Engineer: What surface does this nanobody cover on its target, a RelE/StbE family toxin of a type II toxin-antitoxin system from Desulfuromonadia?

Target: MAWKVEISNIAERQIRKLDRPIQKRILDWLDDRIDGCKDPRHFGEPLKGDRAGLWRYRIGPYRILCELQDGRLVVLALNVGHRREIYSRKIKK

Starting nanobody: EVQLVESGGGLVQAGGSLGLSCSASGLTVSSYSMGWYRQAPGKQREFVARITKKGVTDYADTVKGRFTISRDNAKNTVYLQMNSLKPEDTAVYYCSSHKISSPDYWGQGTLVTVSS

Folding the sequences together gives this model.
């Protein structure tokens, strides 16, 4: 029933590049809203287009892109960053 | 400095009941997802029960309806009430904690033996 948040290596590096108060704000938000919740979709929005199947959380100007793994009850954070940067960087492989 | 100390283990007859406690220091149980796991000799550690910081509970299928996890935030303590005990519930029971920004913590365990 309860979902668990996991953070990918890429998302972890992205969080570590942020100022420490922002890191705490993002991690606290995930702890408070998503980790241990019954329905991780309640607080987020599904993405469309090229990112169909992924979900997004919004924390002020920051975004968390996630995969929801129903079989494991895991919310996997894939990318974290400012809304202007997080979409631009996925294009530059 | 985080310490989780289980207590309440012992010998009990099949069909009986036993209450376990997990006393925490160095963390506030209401800020963590707290859980119970168990390990029988020669077997892998398995999930038993979890209570999230929002109070959502979750149980392994093998214990659902017989075991109840709860917490007392004022005493900084998590409990596992075990009813209708069976010999297959015999194991060392471990208290655990989880929070995204912290490592997981584990207690030393308390032995529960259920005799026929």
């Amino acid at each position: 029933m309860a979902w668990k948040v996991e953070i990918s290596n890429i998302a972890e590096r992205q969080i570590r590049k942020l100022d420490r108060p922002i890191q705490k704000r993002i991690l606290d938000w995930l702890d408070d809203r998503i980790d241990g919740c019954k329905d991780p979709r309640h607080f987020g929005e599904p993405l469309k287009g090229d990112r169909a199947g992924l979900w997004r959380y919004r924390i002020g100007p920051y975004r968390i892109l996630c995969e929801l793994q129903d079989g494991r009850l895991v919310v996997l954070a894939l990318n974290v960053g400012h809304r202007r940067e997080i979409y631009s960087r996925k294009i530059k492989k | 400095e985080v310490q989780l100390v289980e207590s309440g283990g012992g010998l009990v007859q099949a069909g009986g009941s036993l209450g376990l406690s997990c006393s925490a220091s160095g963390l506030t149980v209401s800020s963590y997802s707290m859980g119970w796991y168990r390990q029988a000799p020669g077997k892998q550690r398995e999930f038993v029960a979890r209570i999230t910081k929002k109070g959502v509970t979750d149980y392994a299928d093998t214990v659902k309806g017989r075991f109840t996890i709860s917490r007392d935030n004022a005493k900084n303590t998590v409990y596992l009430q075990m009813n209708s005990l069976k010999p297959e519930d015999t194991a060392v029971y471990y208290c655990s904690s989880h929070k995204i920004s912290s490592p997981d913590y584990w207690g030393q365990g308390t032995l529960v033996t259920v005799s026929s």

Analyst: It covers an aspartate-rich helix, the following loop and the target's N-terminal stretch. Numbering runs sequentially along each chain. All structures and binding effects here are computed, not measured.

In the binder's CDR2, T52 rests on target G36, K53 forms a salt bridge with D32, and K54 hydrogen-bonds to the D32 backbone. V56 lies against target K38, and D58 bonds to the M1 backbone. In CDR3, H98 touches target K4 and bonds to D35, while I100 nestles among V5, I7, L30, D31 and D35.

Engineer: Taking that as the working design, what does the binder swap T52L do?

Analyst: Predicted binding is reduced. Threonine sits against target G36, and with leucine the candidate has no reliable placement. A larger side chain may not fit so close to the target's backbone.

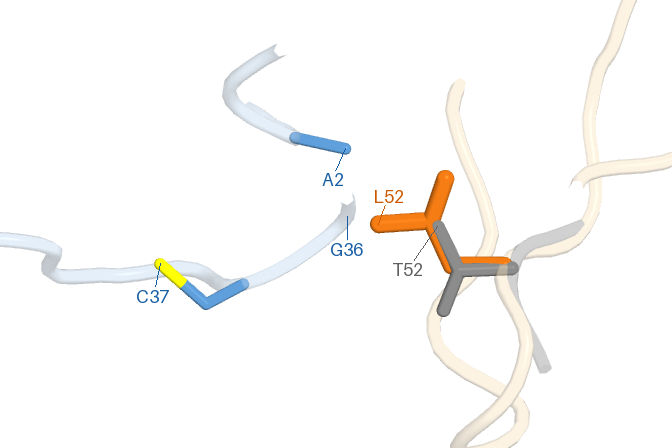
T52L overlaid on the earlier pose near target A2, G36 and C37, with the old side chain gray, the new one orange and target residues blue. Here and below, any dashes link polar atoms that lie close in one sampled model; some don't hold up in repeat predictions, and the text doesn't count them.

Engineer: What about T52I with I100G?

Analyst: The pair is computed to be unfavorable, and the pose is uncertain. Isoleucine adds bulk by target G36, while glycine removes the side chain covering V5, I7 and L30. Either could be responsible.

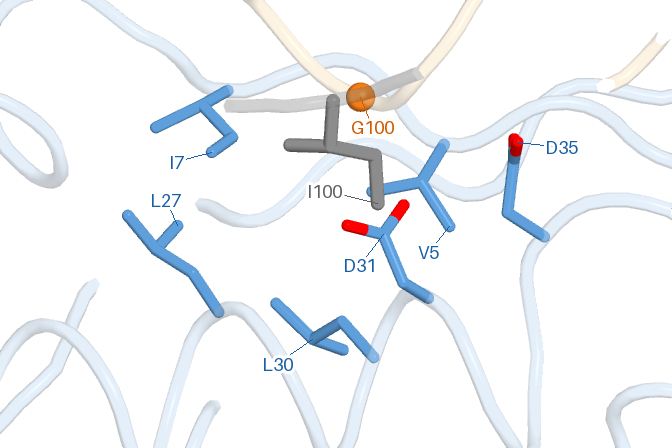
I100G overlaid on the earlier pose near target V5, I7, L30 and D31.

Engineer: And T52L together with V56L?

Analyst: The calculation disfavors it. Both residues grow, beside target G36 and K38 respectively, and no dependable pose emerges. T52L is already unfavorable alone, so this says little about V56L.

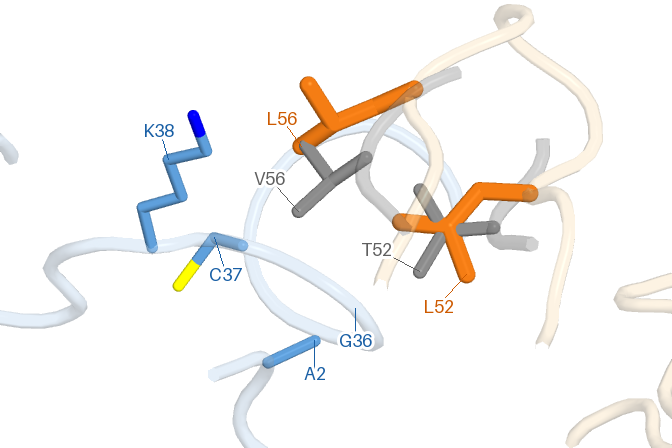
T52L and V56L near target A2, G36, C37 and K38.

Engineer: How do H98Y and I100Y fare in CDR3?

Analyst: Predicted binding is weaker. Large rings replace the histidine that bonds to target D35 and the isoleucine against V5 and L30. Crowding is plausible, but the binder's position is too uncertain to tell.

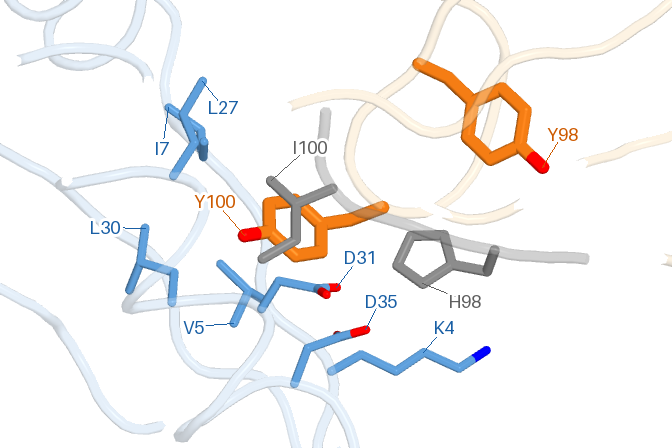
H98Y and I100Y near target K4, V5, L30 and D35.

Engineer: Suppose V29I is combined with V56G?

Analyst: That is predicted to impair binding. Binder V29, in CDR1, has no lasting target contact, whereas V56 leans on target K38. Glycine gives up that side chain and may loosen CDR2, though the unsettled pose leaves the cause open.

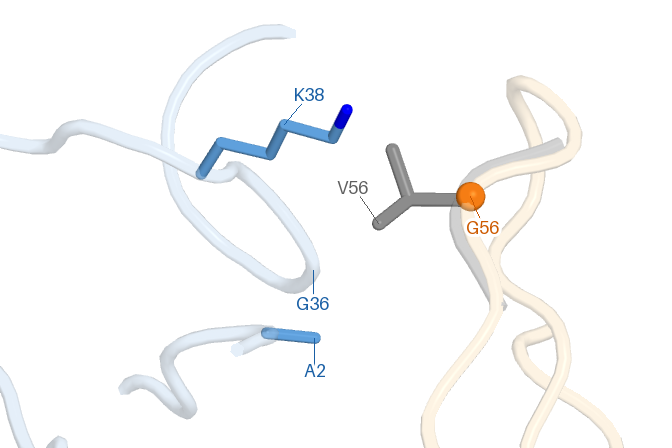
V56G overlaid on the earlier pose near target A2, G36 and K38.

Engineer: What happens with T52S and K54Y?

Analyst: This candidate is disfavored by the calculation and cannot be placed with confidence. Serine trims the residue touching target G36, and tyrosine replaces the lysine that bonds to the D32 backbone. Their effects cannot be separated, and the starting sequence remains the working design.

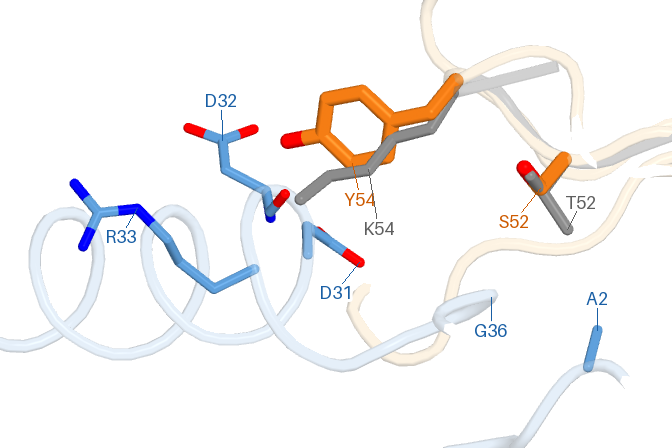
T52S and K54Y overlaid on the earlier pose near target D31, D32 and G36.

Engineer: And K54Q with I100L?

Analyst: Predicted binding is improved, and the pose shifts. Q54 keeps the hydrogen bond to the target's D32 backbone, adds one to the D35 backbone and rests on G36. An amide can both donate and accept hydrogen bonds, which may suit this exposed backbone.

Binder L100 keeps the contacts with target V5, L30, D31 and D35, including its own backbone bond to D31, but loses I7. Binder H98 also leaves target K4. Neither swap can take sole credit, and both enter the working design.

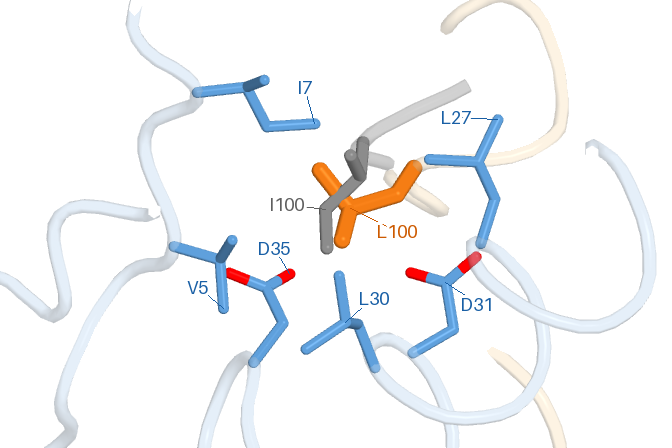
I100L near target V5, I7, L30, D31 and D35.

Engineer: From there, what do D58T and S101R do?

Analyst: Together they are computed to be unfavorable, with no trustworthy pose. In the working design, binder D58 touches target M1 and A2 and bonds to the A2 backbone. Binder S101 bonds to target D31 through both backbone and side chain. Arginine's charge suits an aspartate, but its size, or the lost D58 carboxylate, may outweigh that.

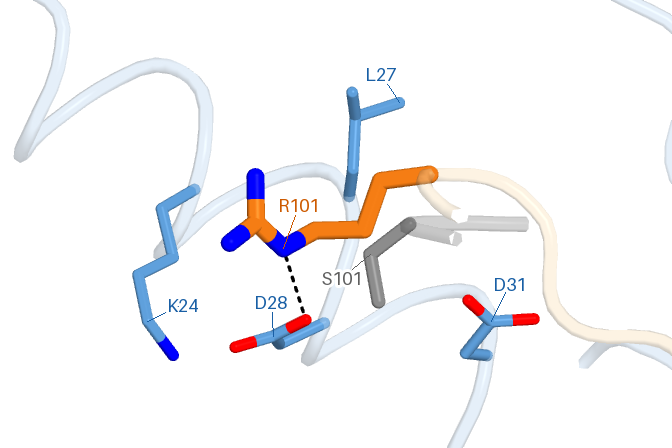
S101R near target K24, L27, D28 and D31.

Engineer: How about L100P with S101L?

Analyst: Predicted binding is much weaker, and the placement is unreliable. Both original residues hydrogen-bond to target D31. Proline has no backbone NH and leucine no hydroxyl, so the pair may dismantle that anchor.

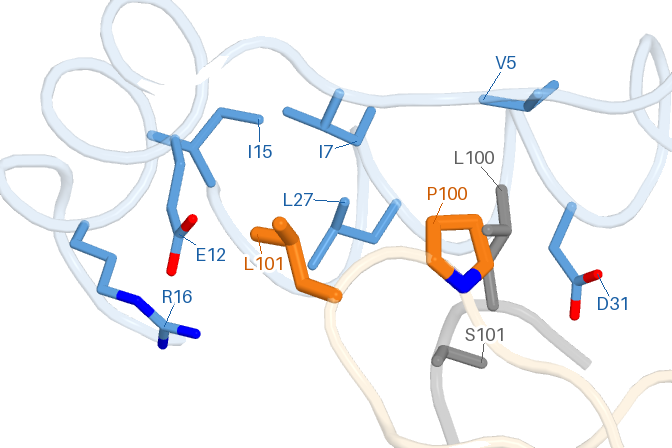
L100P and S101L with target V5, I7, L27 and D31 among the residues drawn.

Engineer: What of K99W and S101I?

Analyst: The calculation strongly disfavors them. Binder K99 lies against target D31, to which S101 bonds. Hydrophobic replacements offer that carboxylate neither a positive charge nor a hydroxyl, which may be why no clear pose is found.

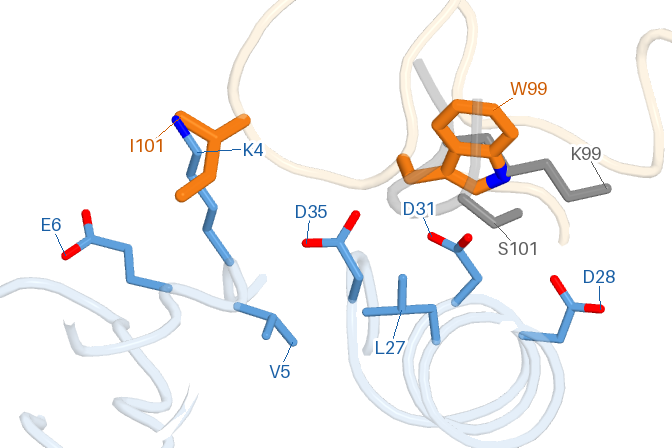
K99W and S101I overlaid on the earlier pose near target L27, D28, D31 and D35.

Engineer: And K99E alone?

Analyst: Predicted binding is sharply reduced, and the pose is again in doubt. This swap puts a negative charge where lysine meets target D31, on a helix that also carries D28 and D32. Repulsion is the likely explanation.

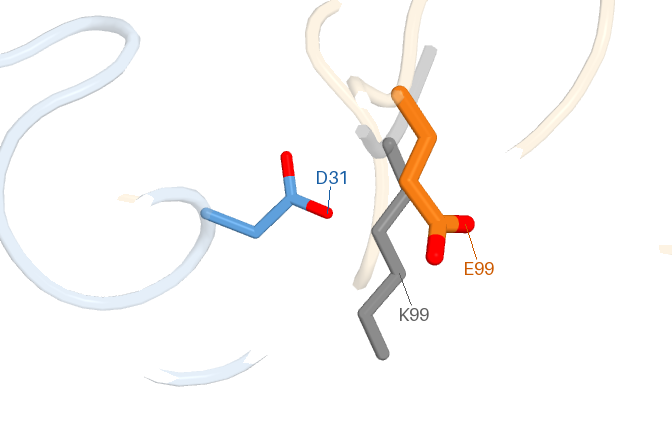
K99E near target D31.

Engineer: What comes of D58N with S101P?

Analyst: They are predicted to impair binding severely, leaving no credible pose. Asparagine removes the charge beside target M1 and A2, and proline removes both the NH and the hydroxyl available to D31. The loss cannot be assigned to either alone.

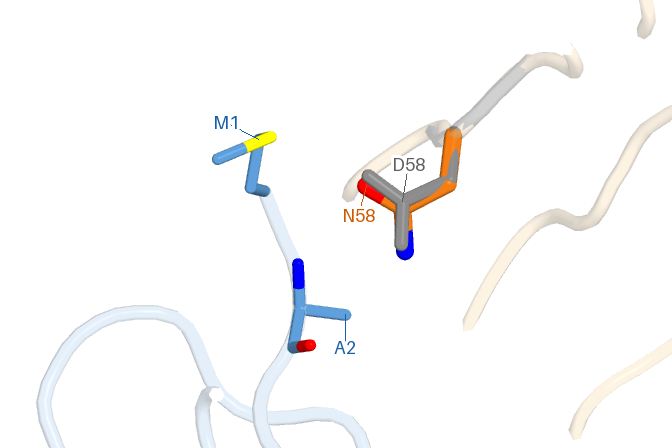
D58N overlaid on the earlier pose near target M1 and A2.

Engineer: What does D58W do by itself?

Analyst: It is computed to be highly unfavorable. A bulky indole replaces the small carboxylate that bonds to the target's A2 backbone. The binder's placement becomes uncertain, perhaps through both crowding and loss of that bond.

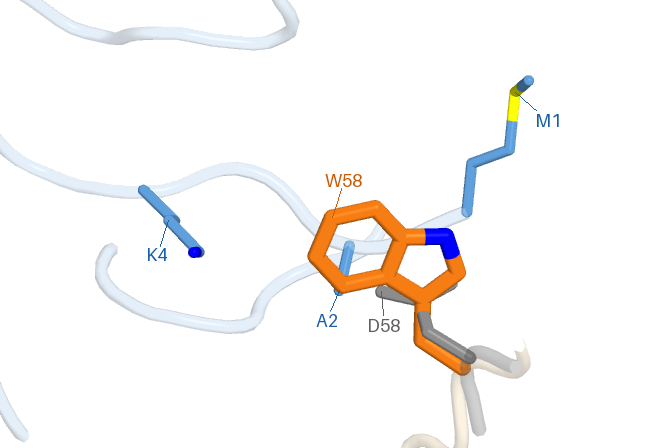
D58W near target M1, A2 and K4.

Engineer: And Q54V?

Analyst: Predicted binding is weaker. Valine cannot make glutamine's hydrogen bonds to the backbone of target D32 and D35, and only grazes G36. Binder D58 also stops resting against target A2. Reach and polarity both appear useful at binder position 54.

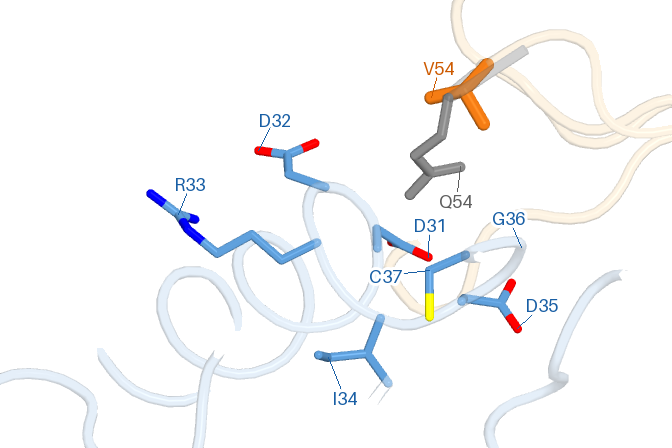
Q54V near target D32, D35, G36 and C37.

Engineer: What about T57I?

Analyst: The calculation favors it, so it joins the working design. Neither threonine nor isoleucine makes steady contact with the target. Elsewhere, binder L100 gains target I7 but no longer presses against D31, and binder D58 loses its packing with target A2. These small rearrangements do not explain the gain.

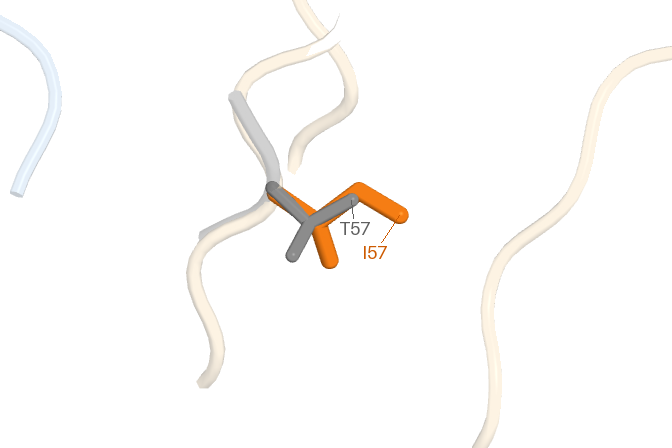
T57I, with no target residue close enough to be drawn.

Engineer: On that background, how does D58V fare?

Analyst: It is predicted to impair binding. Aspartate touches target M1 and bonds to the A2 backbone, whereas valine merely brushes A2. Since valine is of similar size, the lost polar group probably matters.

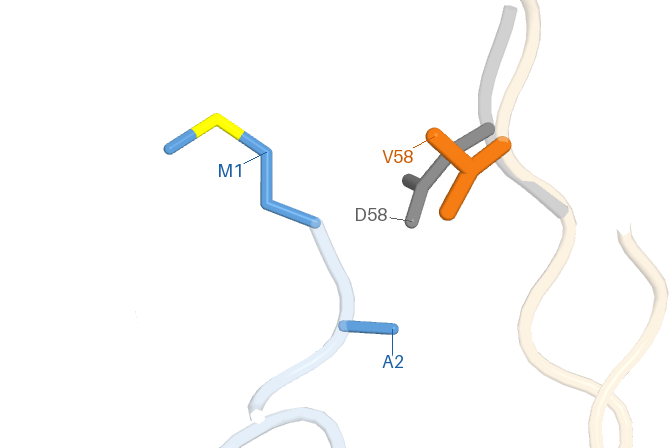
D58V near target M1 and A2.

Engineer: And S33T with K99R?

Analyst: Predicted binding is much stronger, and both swaps are kept. Binder position 33 has no persistent target contact before or after. Where K99 only leans on target D31, R99 also forms salt bridges with D28, D31 and D32. Its broad, positively charged guanidinium seems well matched to that acidic cluster, though S33T may contribute indirectly.

Meanwhile, binder Q54 gains target C37, and L100 settles against D31 and D35 while leaving I7. Binder S101 loses its contact with target L27.

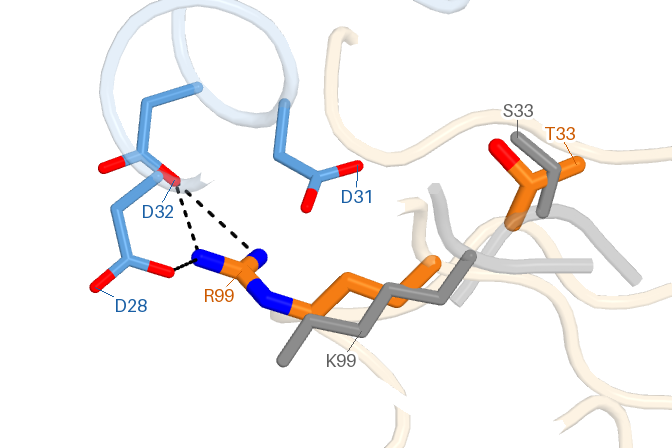
K99R and S33T, with target D28, D31 and D32.

Engineer: Which design is best overall?

Analyst: The one carrying S33T, K54Q, T57I, K99R and I100L. Its predicted binding is far stronger than the starting nanobody's, and its interface is modelled with confidence.

Final nanobody: EVQLVESGGGLVQAGGSLGLSCSASGLTVSSYTMGWYRQAPGKQREFVARITKQGVIDYADTVKGRFTISRDNAKNTVYLQMNSLKPEDTAVYYCSSHRLSSPDYWGQGTLVTVSS

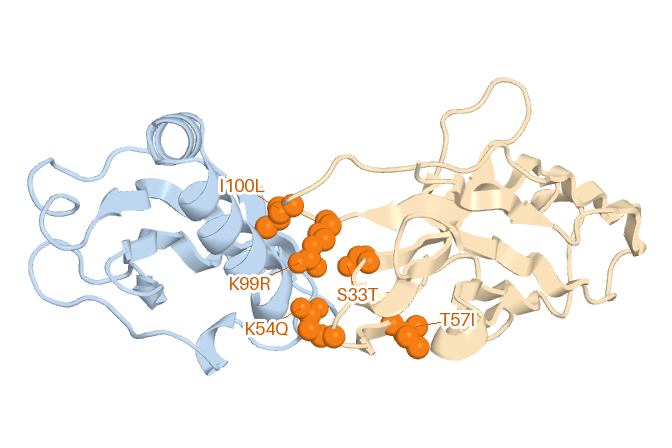
The final complex, with the target pale blue, the binder pale orange and side chains that differ from the start as orange spheres.

Engineer: So what does this target want from a binder?

Analyst: The predictions favor positive charge and hydrogen-bond donors facing its aspartates. Binder R99 pairs with target D28, D31 and D32, and K53 with D31 and D35. Binder H98 bonds to target D35, and the small, polar S101 to D28 and D31. Between them, position 100 suits an aliphatic side chain such as leucine, covering target V5 and L30 while its backbone bonds to D31.

In CDR2, they favor partners for exposed target backbone: a compact T52 at G36, Q54 along D31, D32 and D35, and D58 at A2. Binder V56 adds packing against target A2 and K38.

Single swaps argue against negative charge at binder position 99, leucine at 52, valine at 54 and hydrophobic residues at 58. With less certainty, since the evidence comes from pairs, the predictions also discourage glycine, proline or tyrosine at 100 and replacing the serine at 101.